Target, non-specific lipid-transfer protein B from fabids: VNCGQVNKALSSCVPFLTGFDTTPSLTCCAGVMELKRLAPTVKDKRIACECVKTAAARYPNIREDAASSLPYKCGVVINVPISKTTNCHEIN

Starting design, a minibinder of 63 residues: PPFHIYFDRLMNGEDYEEVREEFARFLRRLQEEKGMSQKRVDEALQNLEIFYEDLLEAEREAQ

Structure prediction before any mutation:
């Protein structure tokens, strides 16, 4: 997986993650499912984690509460944290 | 409309300048009608621009 793929998958989630939309869209949730598919191995999960952190640093006001709740709100179980602050090296 | 619609339109290949102009008008209306701060208007536009730059980078890498 590469950061282009990760960023594309989560792109519709940006308005939710920054607090402009109150719920993740269906397109956003489909992107969360795609992110899960893109990262089947531990190596891919660590790469995706770093991609998310890099992208999040560029946007103003990513809400950590929105980011942490996103998989739950979409009904997706994913082992890739969506967060600015994750220690990606600790992902198993 | 929800904010994500403008991001989706860019992903679907619509022209950036057209989408951005429409988004800016939408944000101006929210500012006037719902009291959205200028700071939040600026942040929303910046989010769209950052997203578009990432789209362009992804397209370049795929070619």
């Amino acid at each position: 997986v590469n950061c282009g793929q990760v960023n594309k998958a989560l792109s519709s989630c940006v308005p939710f993650l920054t607090g402009f939309d109150t719920t993740p869209s269906l397109t956003c949730c489909a992107g969360v499912m795609e992110l899960k598919r893109l990262a089947p191995t531990v190596k891919d999960k660590r790469i995706a984690c770093e991609c998310v952190k890099t992208a999040a640093a560029r946007y103003p006001n990513i809400r950590e509460d929105a980011a942490s709740s996103l998989p739950y709100k979409c009904g997706v179980v994913i082992n890739v944290p969506i967060s600015k602050t994750t220690n990606c090296h600790e992902i198993n | 409309p929800p904010f994500h619609i403008y991001f989706d339109r860019l992903m679907n290949g619509e022209d950036y300048e057209e989408v951005r102009e429409e988004f800016a008008r939408f944000l101006r209306r929210l500012q006037e009608e719902k009291g959205m701060s200028q700071k939040r208007v600026d942040e929303a536009l910046q989010n769209l621009e950052i997203f578009y730059e990432d789209l362009l980078e992804a397209e370049r890498e795929a070619q």

The site combined a nonpolar stretch of the target (Val14, Pro15, Phe20 and Tyr59) with polar and charged residues such as Ser11, Thr18, Asp21 and Arg58. The binder's first helix lay against target Pro15 and Asp21, while its third ran from target Phe20 past Tyr59 and Arg58 to Gly4. Each design was built on the best one so far, called the template, and compared with it. All structures and changes in binding described here were predicted, not measured.

## Design 1

With tyrosine in place of binder Arg40, the modelled interface deteriorated. The arginine, on the third helix, had rested against target Phe20 and hydrogen-bonded to the Thr18 backbone. Tyrosine kept only the Phe20 contact, and the hydrogen bonds from binder Glu43 and Asn47 to the target also disappeared.

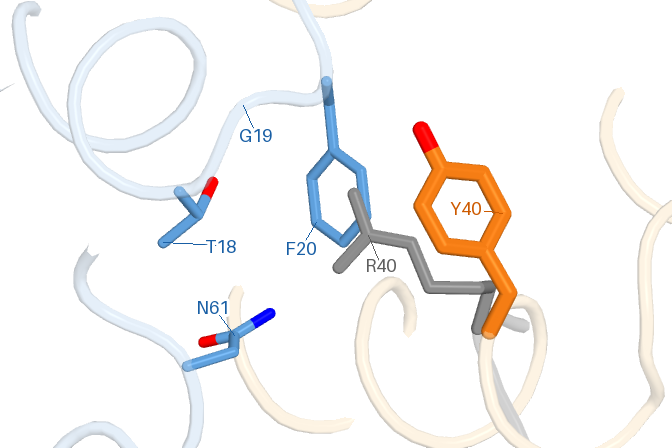
Tyrosine (orange) in place of binder Arg40 (gray), with target Thr18, Gly19, Phe20 and Asn61 in blue. Throughout, dashed lines are the polar contacts of just the one model drawn; the text follows the consensus of the predictions, so the two can differ.

## Design 2

Methionine in place of Ala44, on the binder's third helix, was expected to give a much weaker binder. Both side chains touched target Phe20, but binder Phe3 and His4 lost their backbone hydrogen bonds to target Asp21. The longer side chain may have pushed this target loop away from the first helix.

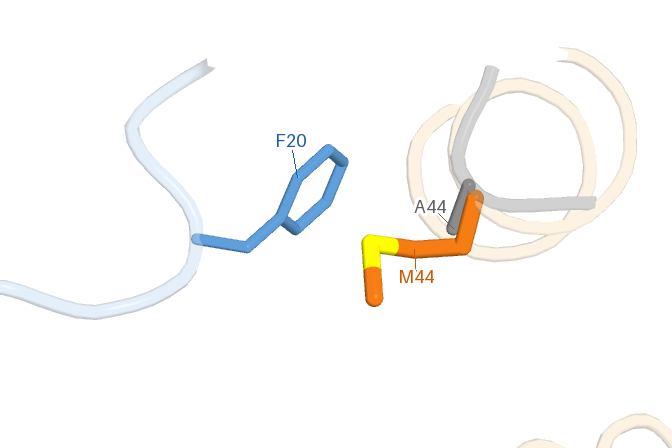
Methionine in place of binder Ala44, beside target Phe20.

## Design 3

Tryptophan in place of binder Arg40 made the modelled interface deteriorate. Like tyrosine, it met target Phe20 without bonding to the Thr18 backbone. A rigid ring probably could not position a hydrogen-bond donor as the flexible arginine had.

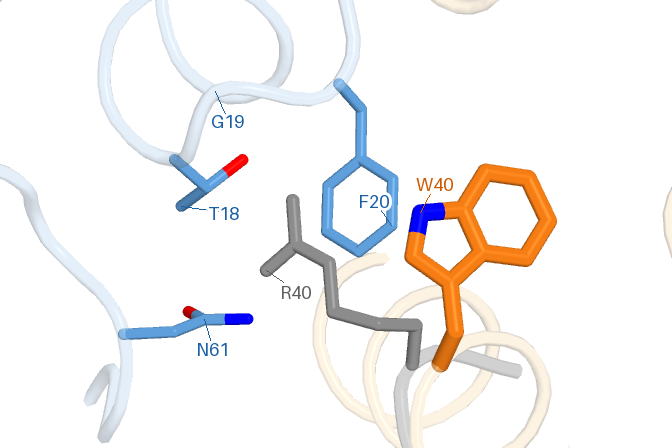
Tryptophan in place of binder Arg40, near target Thr18, Gly19 and Phe20.

## Design 4

With tryptophan in place of Asn47, midway along the binder's third helix, the modelled interface deteriorated sharply. Asparagine had sat against target Val14 and Tyr59 while hydrogen-bonding to Thr18. The new design could not be placed reliably on the target, perhaps because the indole was too large for that space.

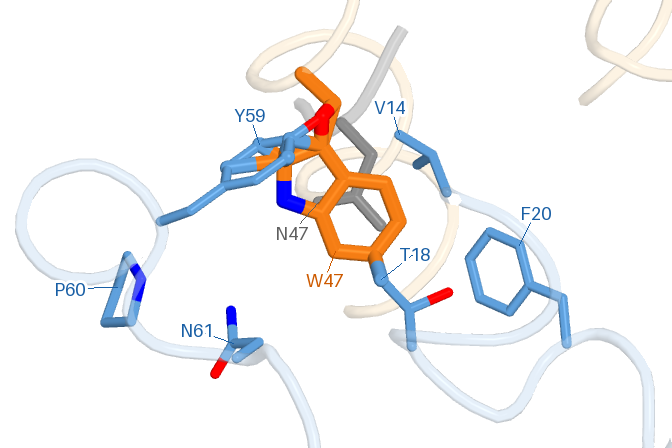
Tryptophan in place of binder Asn47, with target Val14, Thr18 and Tyr59.

## Design 5

Threonine in place of binder Arg40 was predicted to give a weaker binder. Contact with target Phe20 survived, but neither binder residue 40 nor Asn47 bonded to target Thr18 any longer. Small and large replacements had now all lost the backbone bond, suggesting that arginine's reach and donor groups mattered.

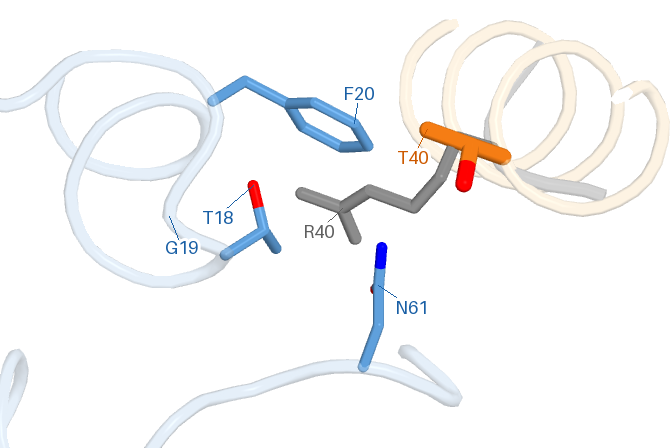
Threonine in place of binder Arg40, near target Thr18, Gly19 and Phe20.

## Design 6

Leucine in place of Asp54, on the binder's third helix, improved the modelled interface, and this design replaced the starting one as the template. Aspartate had formed a salt bridge with target Arg58, whereas leucine lay against both Arg58 and Tyr59. Binder Glu57 picked up a salt bridge to that arginine, so the design apparently gained nonpolar contact while keeping its charge pairing.

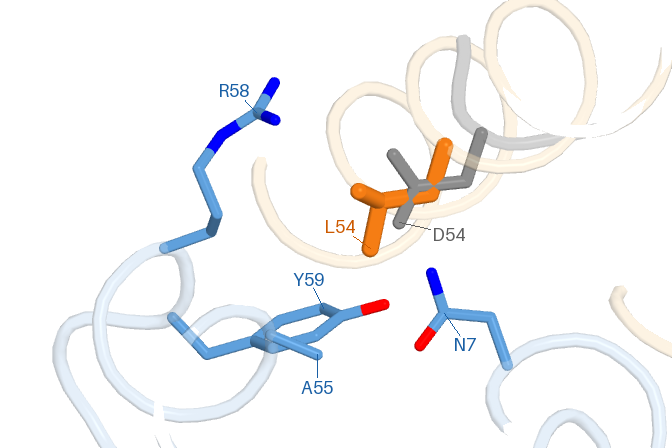
Leucine in place of binder Asp54, with target Asn7, Ala55, Arg58 and Tyr59.

## Design 7

The binder's third helix received leucine in place of Ala44, serine in place of Asn47, asparagine in place of Phe51 and aspartate in place of Glu53. A far weaker binder was expected. Leucine still met target Phe20, and the new asparagine bonded to the target Ser11 backbone. However, serine lost the hydrogen bonds to target Thr18 and Asn61, and aspartate lost the salt bridge to Arg58. Both may have been too short, though no single substitution could be blamed.

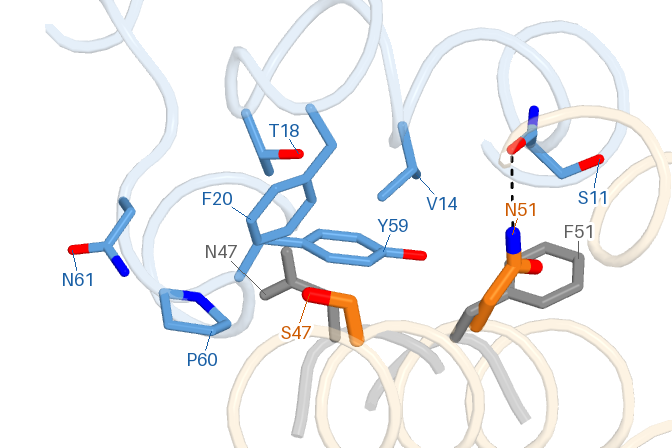
Serine and asparagine in place of binder Asn47 and Phe51, with target Ser11, Thr18 and Tyr59.

## Design 8

Histidine in place of Phe3, on the binder's first helix, was expected to give a stronger binder and entered the template. It retained the contacts with target Pro15 and Phe20 and the backbone bond to Asp21, though it no longer pressed against that aspartate. Binder Asp8 also reached target Thr27. A smaller, polar ring may have suited the acidic neighbor better, but the contacts changed little.

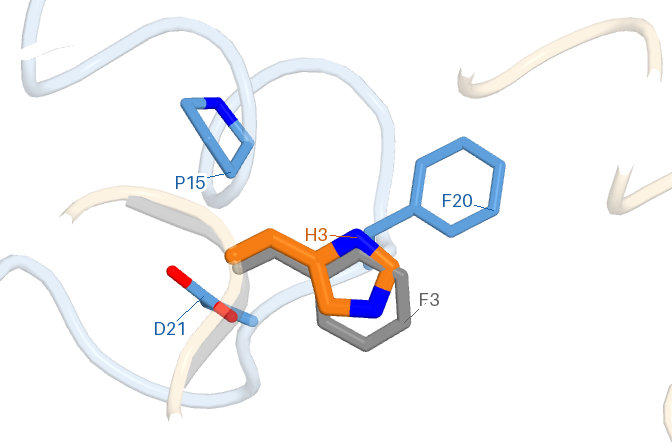
Histidine in place of binder Phe3, beside target Pro15, Phe20 and Asp21.

## Design 9

With arginine in place of Glu43, on the binder's third helix, the modelled interface deteriorated. Glutamate had touched target Phe20, and arginine additionally reached Pro60 and Asn61. Yet binder Arg40 lost a bond to the target Gly19 backbone, acquired in design 6. Two positive charges a helical turn apart may have repelled each other.

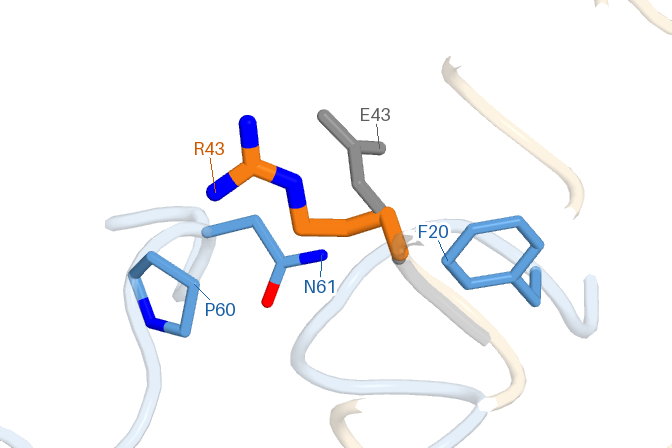
Arginine in place of binder Glu43, with target Phe20, Pro60 and Asn61.

## Design 10

Glutamine in place of binder Glu53 left the modelled interface essentially unchanged, and the template kept its glutamate. The salt bridge to target Arg58 gave way to a glancing contact. That bridge seemed dispensable here, possibly because binder Glu57 paired with the same arginine.

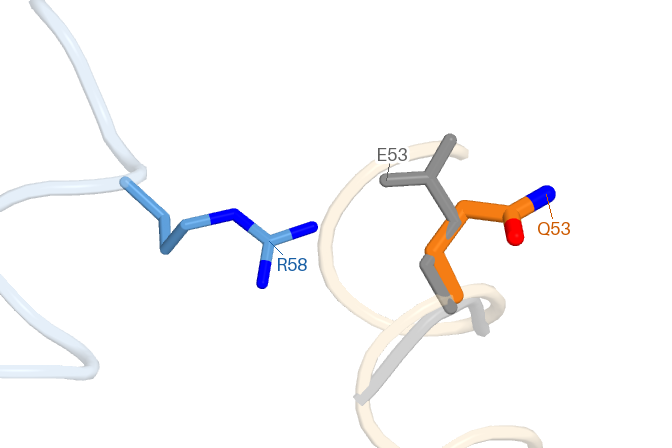
Glutamine in place of binder Glu53, beside target Arg58.

## Design 11

This design put arginine in place of Ile50, tyrosine in place of Phe51, lysine in place of Glu53 and isoleucine in place of Leu55, all on the binder's third helix. The modelled interface deteriorated severely. The old residues had contacted target Lys8, Ser11, Arg58 and Tyr59, but no dependable arrangement emerged for the new ones. Added positive charge facing target Arg58 was a plausible cause, though it was not tested alone.

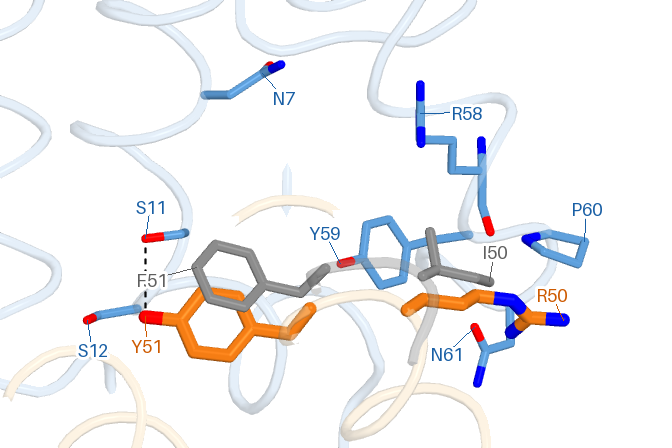
Arginine and tyrosine in place of binder Ile50 and Phe51, with target Ser11, Arg58 and Tyr59.

## Design 12

The binder carried phenylalanine in place of His3, serine in place of Phe7, glutamine in place of Ile50 and histidine in place of Glu53. It was expected to bind much more weakly, and its position on the target was uncertain. Binder Phe7 had covered target Val14 and Pro15, and binder Ile50 had leaned on target Arg58 and Tyr59. Making both polar may have removed nonpolar support from both helices, although the four effects were inseparable.

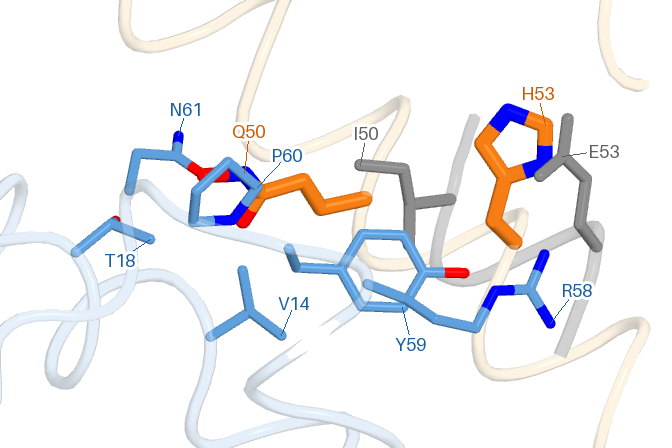
Glutamine and histidine in place of binder Ile50 and Glu53, near target Arg58 and Tyr59.

## Design 13

Lysine in place of binder Asn47 caused a steep deterioration in the modelled interface. Asparagine had bonded to target Thr18 and touched Tyr59, while lysine yielded no trustworthy complex. Together with the tryptophan result, this suggested a tight space suited to a compact, neutral side chain.

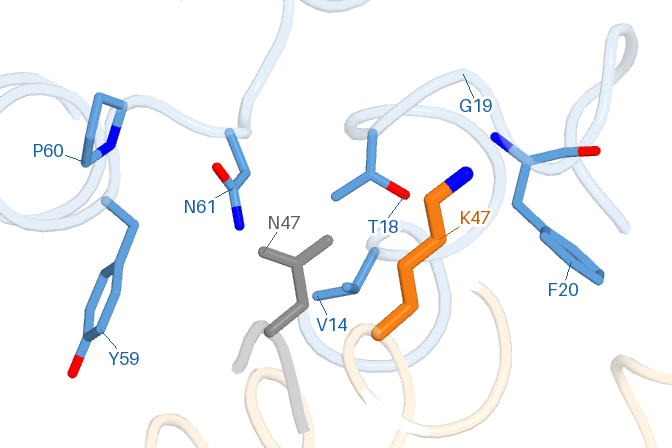
Lysine in place of binder Asn47, with target Val14, Thr18 and Tyr59.

## Design 14

With alanine in place of binder Phe51, the modelled interface improved, and the substitution was carried forward. The ring had rested on target Ser11, whereas alanine only grazed Ser11 and Tyr59. Binder Asn47 regained contact with target Val14, and binder Arg40 moved its hydrogen bond from the backbone of target Gly19 to that of Thr18. Removing bulk may have let the third helix settle more comfortably.

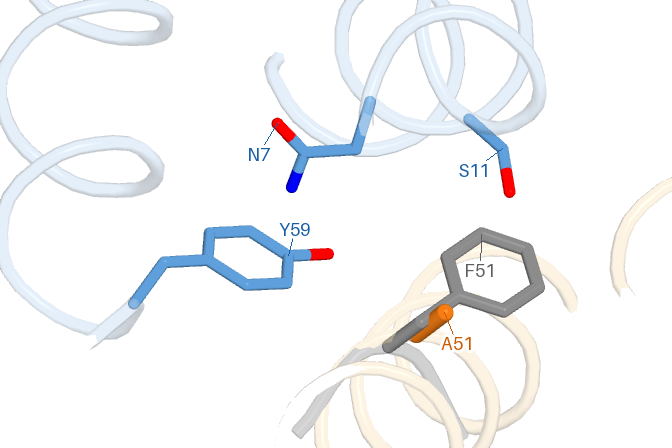
Alanine in place of binder Phe51, near target Asn7, Ser11 and Tyr59.

## Design 15

Arginine in place of binder His3 was predicted to make a far weaker binder. It formed a salt bridge with target Asp21 and bonded to the Phe20 backbone, but gave up the ring's packing against Pro15 and Phe20. Binder His4, Arg40 and Asn47 also lost their hydrogen bonds to the target. The new charge pair apparently could not repay this wider disruption.

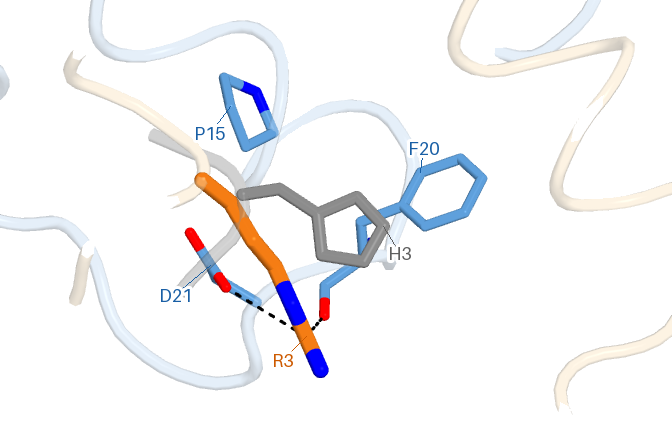
Arginine in place of binder His3, beside target Pro15, Phe20 and Asp21.

## Design 16

The binder took glutamate in place of Asp8 and histidine in place of Met11 on its first helix, with glycine in place of Ala44 and leucine in place of Glu61 on its third. The modelled interface improved, and all four joined the template.

Glutamate hydrogen-bonded to target Thr27, where aspartate had bonded to Ser12. Histidine turned methionine's contact with target Ser11 into a hydrogen bond and also met Lys8. Glycine scarcely reached target Phe20, and leucine exchanged a bond to the target Gly4 backbone for contact with Asn2. Binder His3 gained a further bond to target Asp21, while binder Glu57 lost its salt bridge. Better polar pairing along the first helix may have helped, but no substitution could be credited individually.

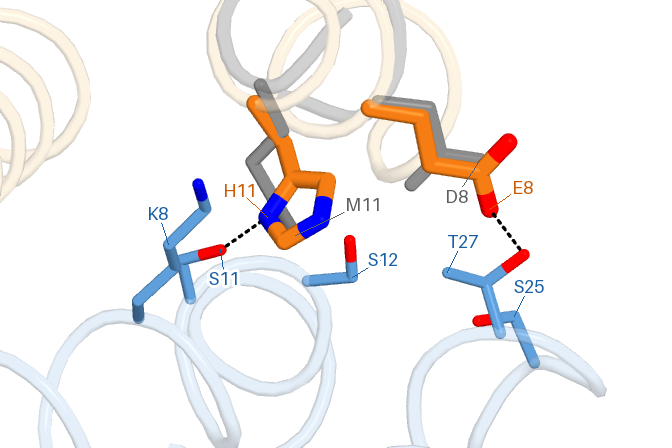
Glutamate and histidine in place of binder Asp8 and Met11, with target Lys8, Ser11, Ser12 and Thr27.

## Design 17

The binder substitutions were aspartate in place of the loop residue Met36, threonine in place of Asn47, glutamine in place of Glu53 and phenylalanine in place of Leu54. A weaker binder was expected. Threonine preserved the bond to target Thr18, and phenylalanine spread beyond leucine's partners, target Asn7 and Tyr59, to residues including Leu10, Val14 and Ile62. However, aspartate lost contact with target Phe20, and glutamine traded the Arg58 salt bridge for contact with Tyr59. The binder also shifted, and its His3 and His4 lost their backbone bonds to target Asp21, which perhaps outweighed the broader packing.

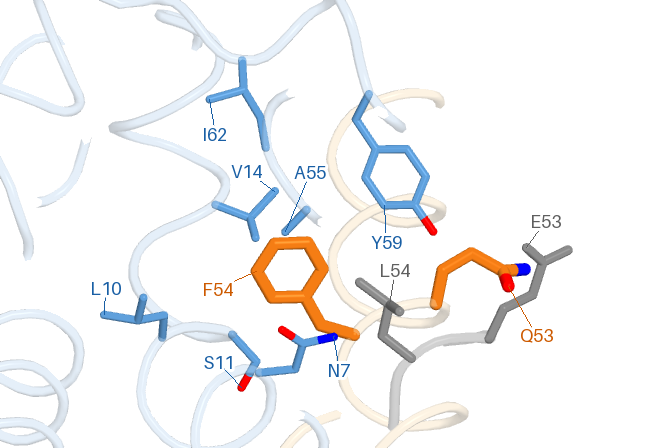
Phenylalanine and glutamine in place of binder Leu54 and Glu53, with target Asn7, Leu10, Val14, Tyr59 and Ile62.

## Design 18

With the binder carrying phenylalanine in place of His3, glycine in place of His11, leucine in place of Met36 and glutamate in place of Leu61, the modelled interface deteriorated. Phenylalanine stayed against target Pro15 and Phe20 but lost the hydrogen bonds to Asp21. Glycine let go of target Lys8 and Ser11, and leucine did not hold methionine's contact with Phe20. Glutamate restored the bond to the target Gly4 backbone, seemingly too little to offset the combined losses.

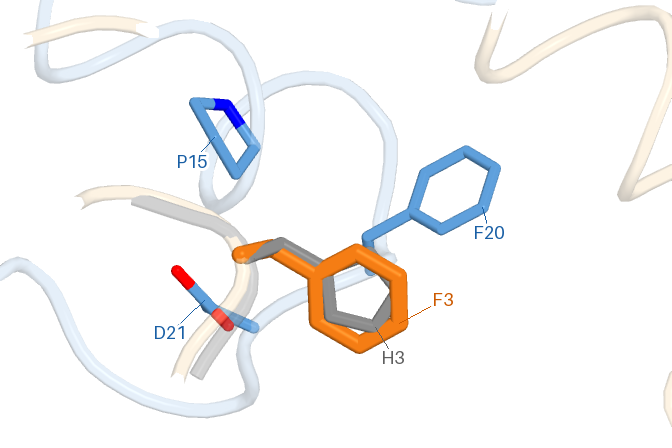
Phenylalanine in place of binder His3, with target Pro15, Phe20 and Asp21.

## The final design

The best overall was design 16: PPHHIYFERLHNGEDYEEVREEFARFLRRLQEEKGMSQKRVDEGLQNLEIAYELLLEAERLAQ

It differed from the start at binder His3, Glu8, His11, Gly44, Ala51, Leu54 and Leu61. Its interface was predicted with confidence, and it was expected to be a much stronger binder than the starting design.

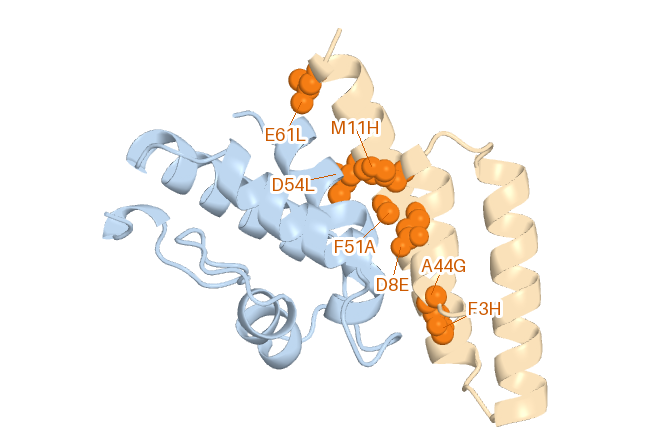
The final complex, with the target pale blue, the binder pale orange and side chains that differ from the start as orange spheres.

The predictions favored a binder that held the target's Thr18 to Asp21 segment with both helices. At binder position 3 this meant histidine, which combined ring packing on target Pro15 and Phe20 with hydrogen bonding to Asp21. It also meant a long donor, arginine, at position 40 and a compact neutral one, asparagine, at 47, both bonding to target Thr18.

Elsewhere on the binder, they favored leucine at 54 against target Tyr59 and a small side chain at 51. With less certainty, since the evidence came largely from combined substitutions, they supported a very small residue at 44, nonpolar residues at 7 and 50, and hydrogen-bonding residues at 8 and 11. They disfavored bulk at 44, large or positive side chains at 47, and arginine at 3 or 43. Extra local contacts did not improve predicted binding when they came at the cost of the existing hold on the target's Thr18 to Asp21 segment.